# Side-chain changes in a minibinder against a Clostridium TetR regulator

The target is a TetR family transcriptional regulator from Clostridium.

Target sequence: MVYNYIDFIVNQIRNIFKKPEVLLLTEAFKKLSEEKQELILKVCIEEFAKNGYDHTSTDVLTSKAGISKGILFHYFKSKKNLYLYIVKTITELLVKIMLEEAEKVTSQDFFERIKAMTIIKQKLAILYPKESELIVKTFINPPVKLQKEINEIYIEILSFSQGIYDKYLFSYMKESRLKLGVSKERAIEFSMILLEGYSNKIMLNYKGKEMDLINNTEPIFKELDEYIEIIKYGIYK

Starting binder: SIRELKIKFFFAKSPEERQKYFEELRKEGVPEDKIRTALLTHKFFQRFIRSAKEGGEIGEIFAVLALF

A model of the two together, with the target as the first chain:
Amino acid sequence: MVYNYIDFIVNQIRNIFKKPEVLLLTEAFKKLSEEKQELILKVCIEEFAKNGYDHTSTDVLTSKAGISKGILFHYFKSKKNLYLYIVKTITELLVKIMLEEAEKVTSQDFFERIKAMTIIKQKLAILYPKESELIVKTFINPPVKLQKEINEIYIEILSFSQGIYDKYLFSYMKESRLKLGVSKERAIEFSMILLEGYSNKIMLNYKGKEMDLINNTEPIFKELDEYIEIIKYGIYK
Amino acid sequence: SIRELKIKFFFAKSPEERQKYFEELRKEGVPEDKIRTALLTHKFFQRFIRSAKEGGEIGEIFAVLALF
Repeated sequence: MVYNYIDFIVNQIRNIFKKPEVLLLTEAFKKLSEEKQELILKVCIEEFAKNGYDHTSTDVLTSKAGISKGILFHYFKSKKNLYLYIVKTITELLVKIMLEEAEKVTSQDFFERIKAMTIIKQKLAILYPKESELIVKTFINPPVKLQKEINEIYIEILSFSQGIYDKYLFSYMKESRLKLGVSKERAIEFSMILLEGYSNKIMLNYKGKEMDLINNTEPIFKELDEYIEIIKYGIYK
Repeated sequence: SIRELKIKFFFAKSPEERQKYFEELRKEGVPEDKIRTALLTHKFFQRFIRSAKEGGEIGEIFAVLALF
């Protein structure tokens, strides 16, 4: 019926692992009621976020989820498969929400869109803290036992992330506005490096006060606009 | 496989090695502009990850959400 960009991206994430055993795991687990799936996933997310892959016990998982170890291994076959399924599920969740929020952004200005996207990501981090922590443990400090599989997931994420950034952000950097000798690629790279440095500065300064980032954005954006003006002076005609 | 070539390309240890895998990807039919844009995105993520590790836990969360 309706095939849209969000559905296309979600399908790409679902196909990250195309091994037959992974497909079978998805089908069997998906036959559970939504409530049962959500309970099992919630328990796994909480434990893996808290303890990481290596230090999470499947005995603890099954006990807290109210299922037998035999049932857990019936669905997932291994702790590794379970972990990777959880990472895939969180990736689908976070990307879907981010894209739905990105579709609501109406500004056609590259820098206004960056500010809006930053706010969306800040809200996701606050609303989905356990999911965010698990993704950090996966991609920032990957378990050595999973390095090959995580590299493969990373490459797939790069593939769809480029499309997302092109659609929602980079297409708003207009070549016609750029100084002679400034490529679109370089202008984007320069802008993103500087704005990420600013974002990191703000996150450090607001450590322990993170709700202020959501509730009182005016001083932050006022300073950010000063940086943006410097960037524009460097790249625009 | 193209997937294996992409891993070797993105994680190449030298400019010479990266150029080798760039050529192999192009021979496999991957459009040259897609390869260059993907490399830009990869370098962006790797710089952001490195910088965010110095920013503590919140910096790391923000960096990982940038992957999406």

Every structure and binding outcome here comes from computation rather than experiment.

## Trial 1: A63L and V64F

The binder changes A to L at position 63 and V to F at position 64, both in helix 4. A63 has no steady contact, while V64 touches target I135, V136 and F139.

Note: the pair is expected to strengthen the complex greatly, and the variant becomes the parent. L63 meets target V136 and I140, and F64 reaches L94, K121, L124, A125, S132 and V136. Larger hydrophobic side chains probably fill this mostly nonpolar surface better.

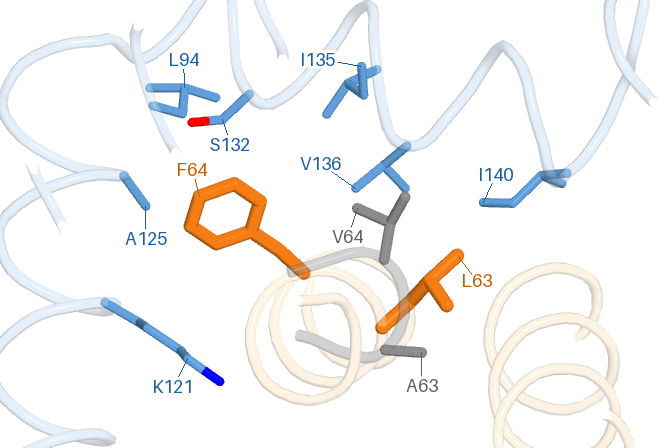
V64F and A63L near target L94, V136 and I140, with old side chains gray, new ones orange and target residues blue. Each close-up shows one of several predicted models, with close polar atoms joined by dashes; the text goes by what most predictions agree on, which may be fewer bonds.

## Trial 2: F44K and L63E

Next come F to K at position 44, in helix 3, and L to E at position 63. F44 rests against target E196, and L63 against V136 and I140.

This variant is predicted to bind far less strongly, so the parent stays. No reliable binding arrangement emerges. Charge may be unwelcome on the nonpolar V136 patch, though either change could be responsible.

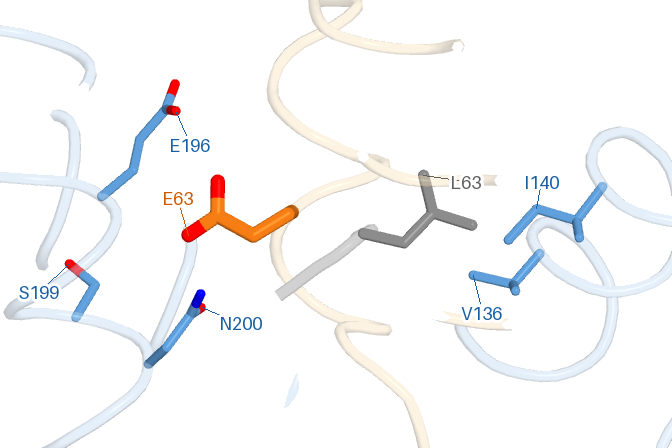
L63E near target V136 and I140.

## Trial 3: T37R and L65Q

The changes are T to R at position 37 and L to Q at position 65. T37 touches target Q162. L65 touches K121 and Q122, with a backbone hydrogen bond to K121.

With these changes, predicted affinity rises, and both carry forward. R37 forms a salt bridge with target D166, while Q65 keeps the K121 interactions but loses Q122. The new charge pair is a plausible, though not isolated, cause.

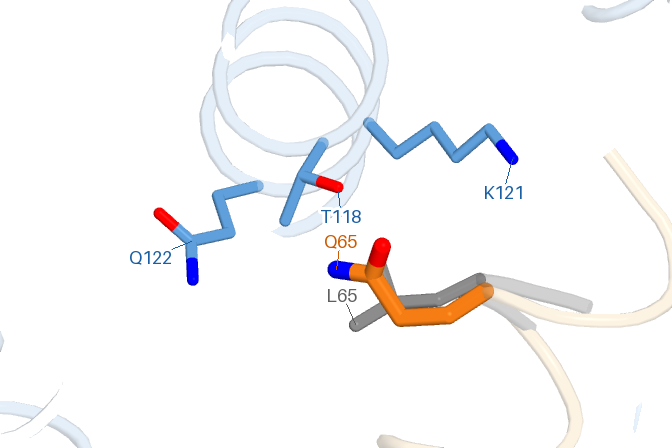
L65Q near target K121 and Q122.

## Trial 4: H42F and R47N

Helix 3 takes H to F at position 42 and R to N at position 47. H42 hydrogen-bonds to target Y154, and R47 forms a salt bridge with E196.

Note: these changes are expected to weaken the complex greatly, and both are dropped. F42 touches target Y154 and L158 without hydrogen bonding, and N47 offers E196 only a neutral hydrogen bond. The lost polar pairings likely outweigh the added packing.

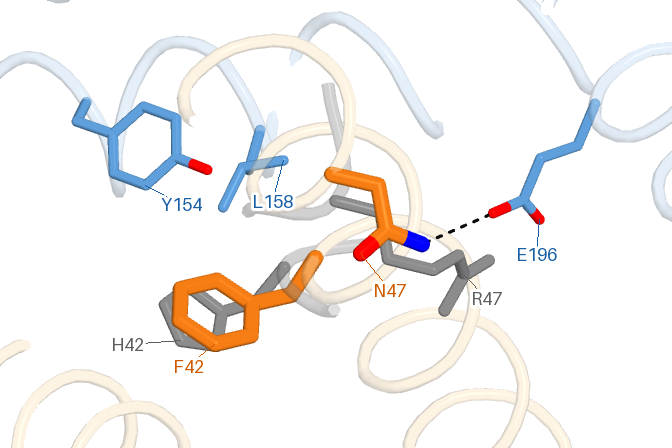
H42F and R47N with target Y154, L158 and E196.

## Trial 5: F44L and F64M

This trial makes F to L at position 44 and F to M at position 64. F44 touches target E196, and F64 fills the pocket around L94 and A125.

The variant is predicted to bind less strongly, and the parent stands. L44 still meets target E196, but M64 retains only L94 and S132, suggesting that the pocket prefers a broad ring.

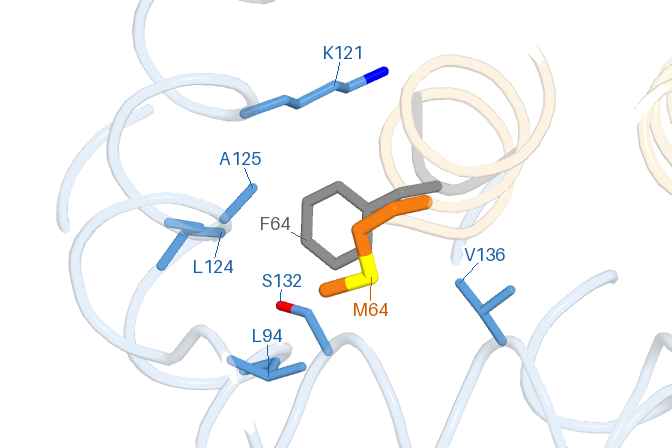
F64M among target L94, L124, A125 and V136.

## Trial 6: F44W and E60Y

Here the changes are F to W at position 44, beside target E196, and E to Y at position 60, against target V136, K137 and I140.

Through these changes, modelled affinity falls, so neither is kept. W44 adds target M192, and Y60 keeps the same neighbors. The new contacts leave the decline unexplained, although removing an acid near K137 may contribute.

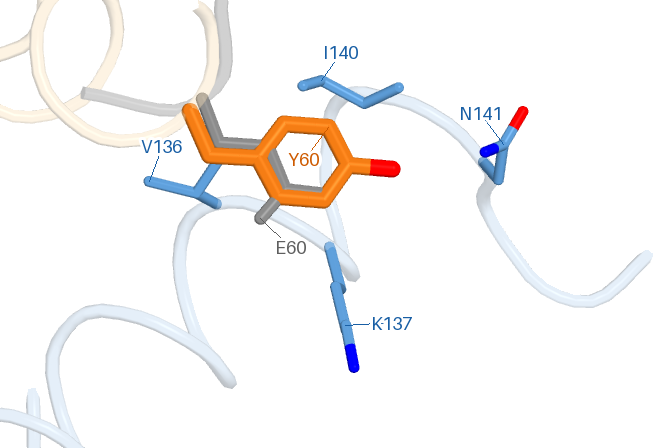
E60Y near target V136, K137 and I140.

## Trial 7: S51F and I58R

The binder takes S to F at position 51 and I to R at position 58. Both old residues touch target M203, and I58 also meets E210 and L213.

Note: the pair is expected to weaken the complex sharply, leaving the parent in place. F51 still touches target M203. R58 lies against K207 and E210 without a salt bridge, and its departure from nonpolar M203 and L213 may be costly.

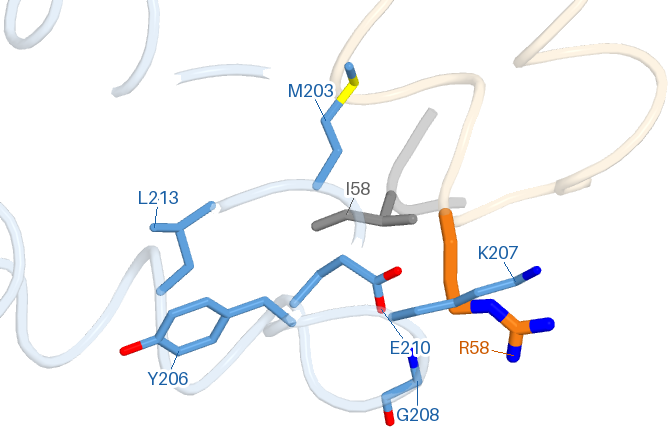
I58R near target M203, K207, E210 and L213.

## Trial 8: I7Y and F44M

Helix 1 takes I to Y at position 7, alongside F to M at position 44. I7 touches target N151, E152 and I155, and F44 touches E196.

This variant is predicted to bind more strongly and becomes the parent. Y7 keeps those neighbors, reaches target K148 and hydrogen-bonds to N151, while M44 only grazes Y165 and E196. Tyrosine's ring and hydroxyl seem suited to this partly polar patch, although M44 may contribute.

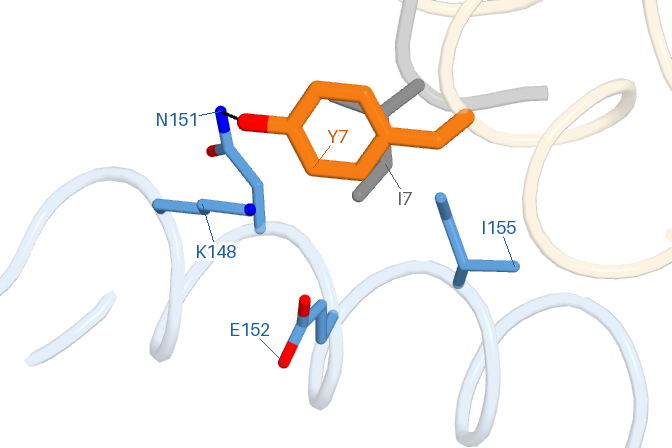
I7Y with target K148, N151, E152 and I155.

## Trial 9: F45W and I61R

The changes are F to W at position 45 and I to R at position 61. F45 sits against target Y154, I157 and L158, while I61 has no steady partner.

So modified, the binder loses predicted affinity, and the parent remains. W45 adds target S161 and R61 meets I214, but binder Y7 and F11 lose contacts. The larger ring may nudge helix 1 out of place.

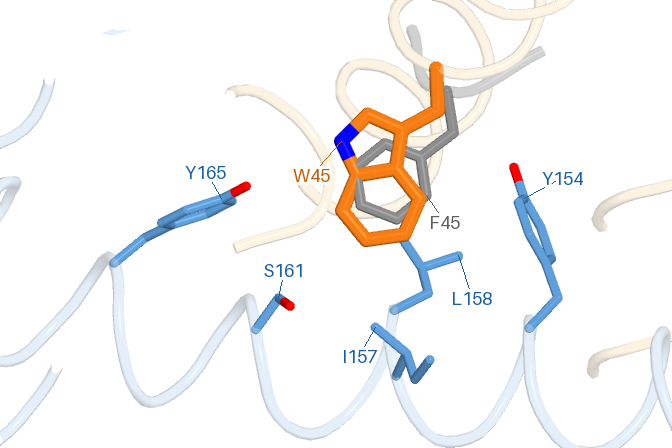
F45W near target Y154, I157, L158 and S161.

## Trial 10: L40I and F45Y

Next are L to I at position 40, which grazes target E189, and F to Y at position 45, against target Y154, I157 and L158.

Note: these changes are expected to weaken the complex, and neither carries forward. I40 has no steady contact. Y45 hydrogen-bonds to target S161 but loses I157. With the tryptophan result, this hints that phenylalanine fits best, though neither change is tested alone.

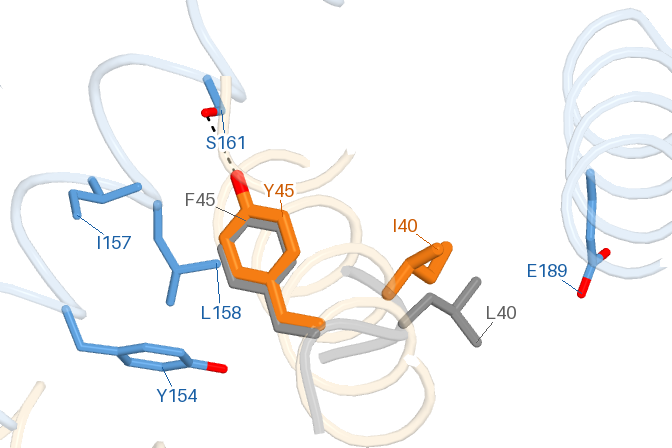
F45Y and L40I with target Y154, I157, S161 and E189.

## Trial 11: L40F and L67K

This trial makes L to F at position 40, near target E189, and L to K at position 67, against target F139 and I157.

The variant is expected to bind much less strongly and is set aside. The binder shifts on the target, with F40 meeting E189 and K67 finding no steady partner. Lysine's charge likely cannot settle in the hydrophobic site that leucine occupies.

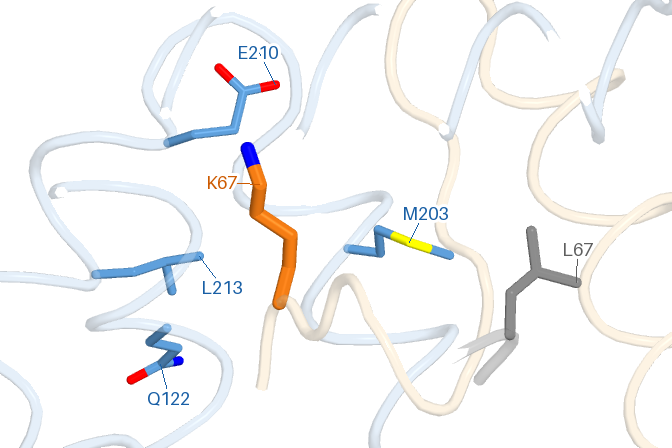
L67K with target Q122, M203, E210 and L213, the old binder overlaid on the new pose.

## Trial 12: R37S and I58M

The binder takes R to S at position 37 and I to M at position 58. R37 pairs with target D166, and I58 touches M203, K207 and E210.

Through these changes, computed affinity falls, and the parent is retained. S37 hydrogen-bonds to target Q162, M58 gains Y206 and L213, and binder K34 takes over the D166 salt bridge. The cause is unclear, but contacts lost by binder Y7 and F11 may matter.

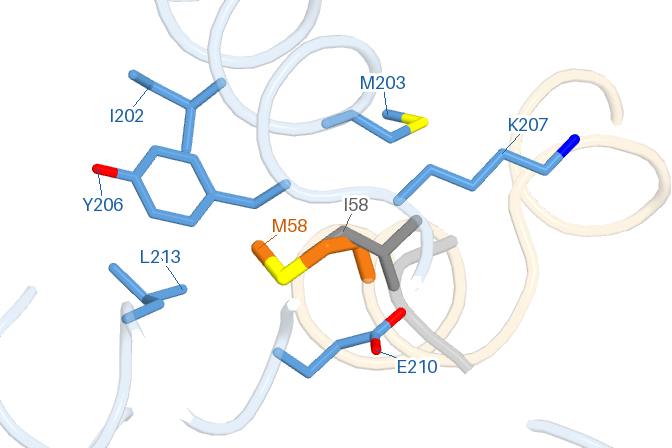
I58M near target M203, Y206, E210 and L213.

## Trial 13: K34L and K53L

Helix 3 changes K to L at positions 34 and 53. K34 brushes target Q162, and K53 lies against I140.

Note: the pair is expected to weaken the complex greatly and is discarded. The variant cannot be placed on the target with confidence, so no contacts explain the result.

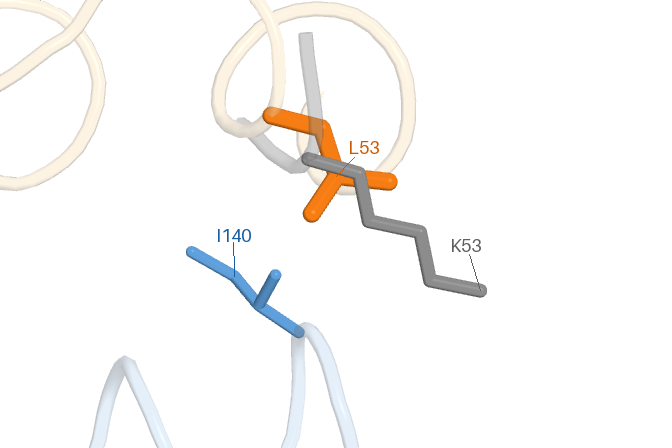
K53L beside target I140.

## Trial 14: Q46F and G59F

The changes are Q to F at position 46 and G to F at position 59. Q46 hydrogen-bonds to target Y154, and G59 just brushes M203.

This variant is predicted to bind far less strongly, so the parent stays. Its placement is unreliable. Phenylalanine cannot supply glutamine's hydrogen bond, and a ring replacing glycine may crowd the interface.

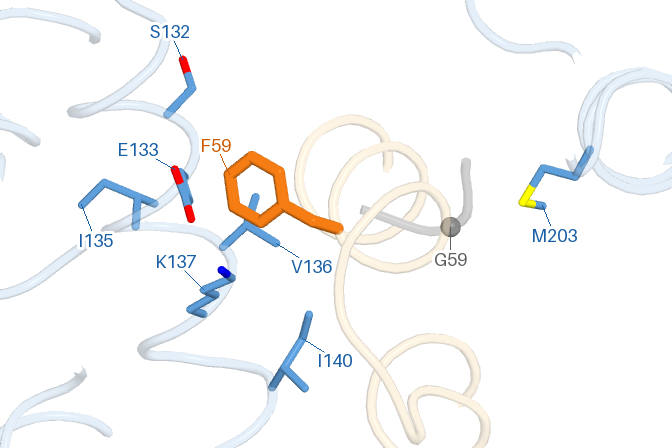
G59F with target V136, I140 and M203, the variant overlaid on the parent's pose.

## Trial 15: R3K and Q46F

Now R to K at position 3 accompanies Q to F at position 46. R3 touches target I16 and forms a salt bridge with E156, while Q46 bonds to Y154.

With these changes, predicted affinity falls steeply, and both are dropped. K3 loses its salt bridge and sits near target K19, a like charge. F46 makes no steady contact. Both trials containing F46 fare badly, suggesting that the bond to Y154 matters.

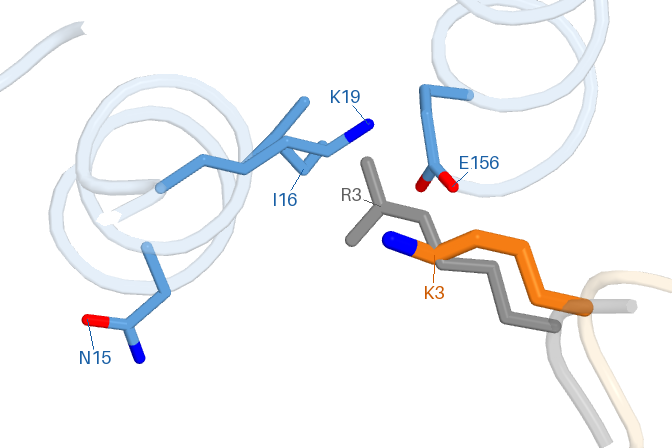
R3K near target I16, K19 and E156.

## Trial 16: D33Y and I49W

Helix 3 takes D to Y at position 33 and I to W at position 49. D33 lies near the like-charged target E185, and I49 grazes F139, I140 and Y154.

Note: these changes are expected to weaken the complex greatly, and the parent stands. Y33 touches target E185 and W49 meets I140, but binder F11, H42 and F45 lose interactions with Y154 or I157. Tryptophan's bulk may disturb that cluster.

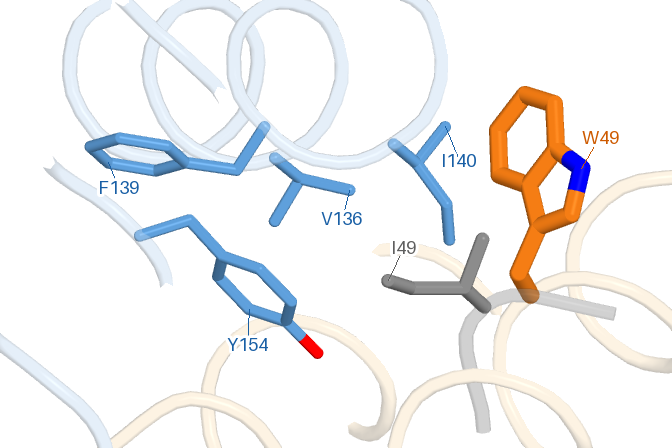
I49W among target V136, F139, I140 and Y154.

## The final design

The best design comes from trial 8 and carries I7Y, T37R, F44M, A63L, V64F and L65Q. It has a confidently modelled interface and is predicted to bind far more strongly than the starting binder.

Final binder: SIRELKYKFFFAKSPEERQKYFEELRKEGVPEDKIRRALLTHKMFQRFIRSAKEGGEIGEIFLFQALF

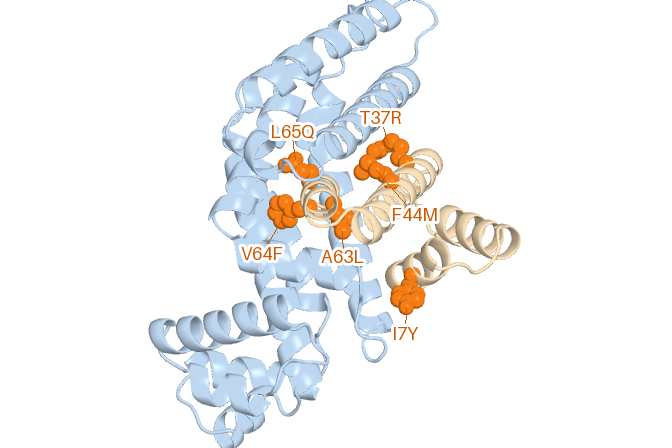
The final complex, with the target pale blue, the binder pale orange and changed side chains as orange spheres.

## What this target wants

Because changes come in pairs, preferences at single positions are inferences. The predictions favor a hydrophobic helix 4, with binder L63 against target V136 and I140, F64 in the L94 pocket, L67 against F139 and I157, and I58 beside M203.

Around target Y154, they favor binder F45 for packing, with H42 and Q46 for hydrogen bonds. Binder Y7 suits the partly polar patch at target N151. Arginines at binder positions 3, 37 and 47 complement target E156, D166 and E196.

The predictions disfavor charges at binder positions 58, 63 and 67, replacing the hydrogen-bonding partners of target Y154 with phenylalanine, and added bulk at binder positions 45, 49 and 59.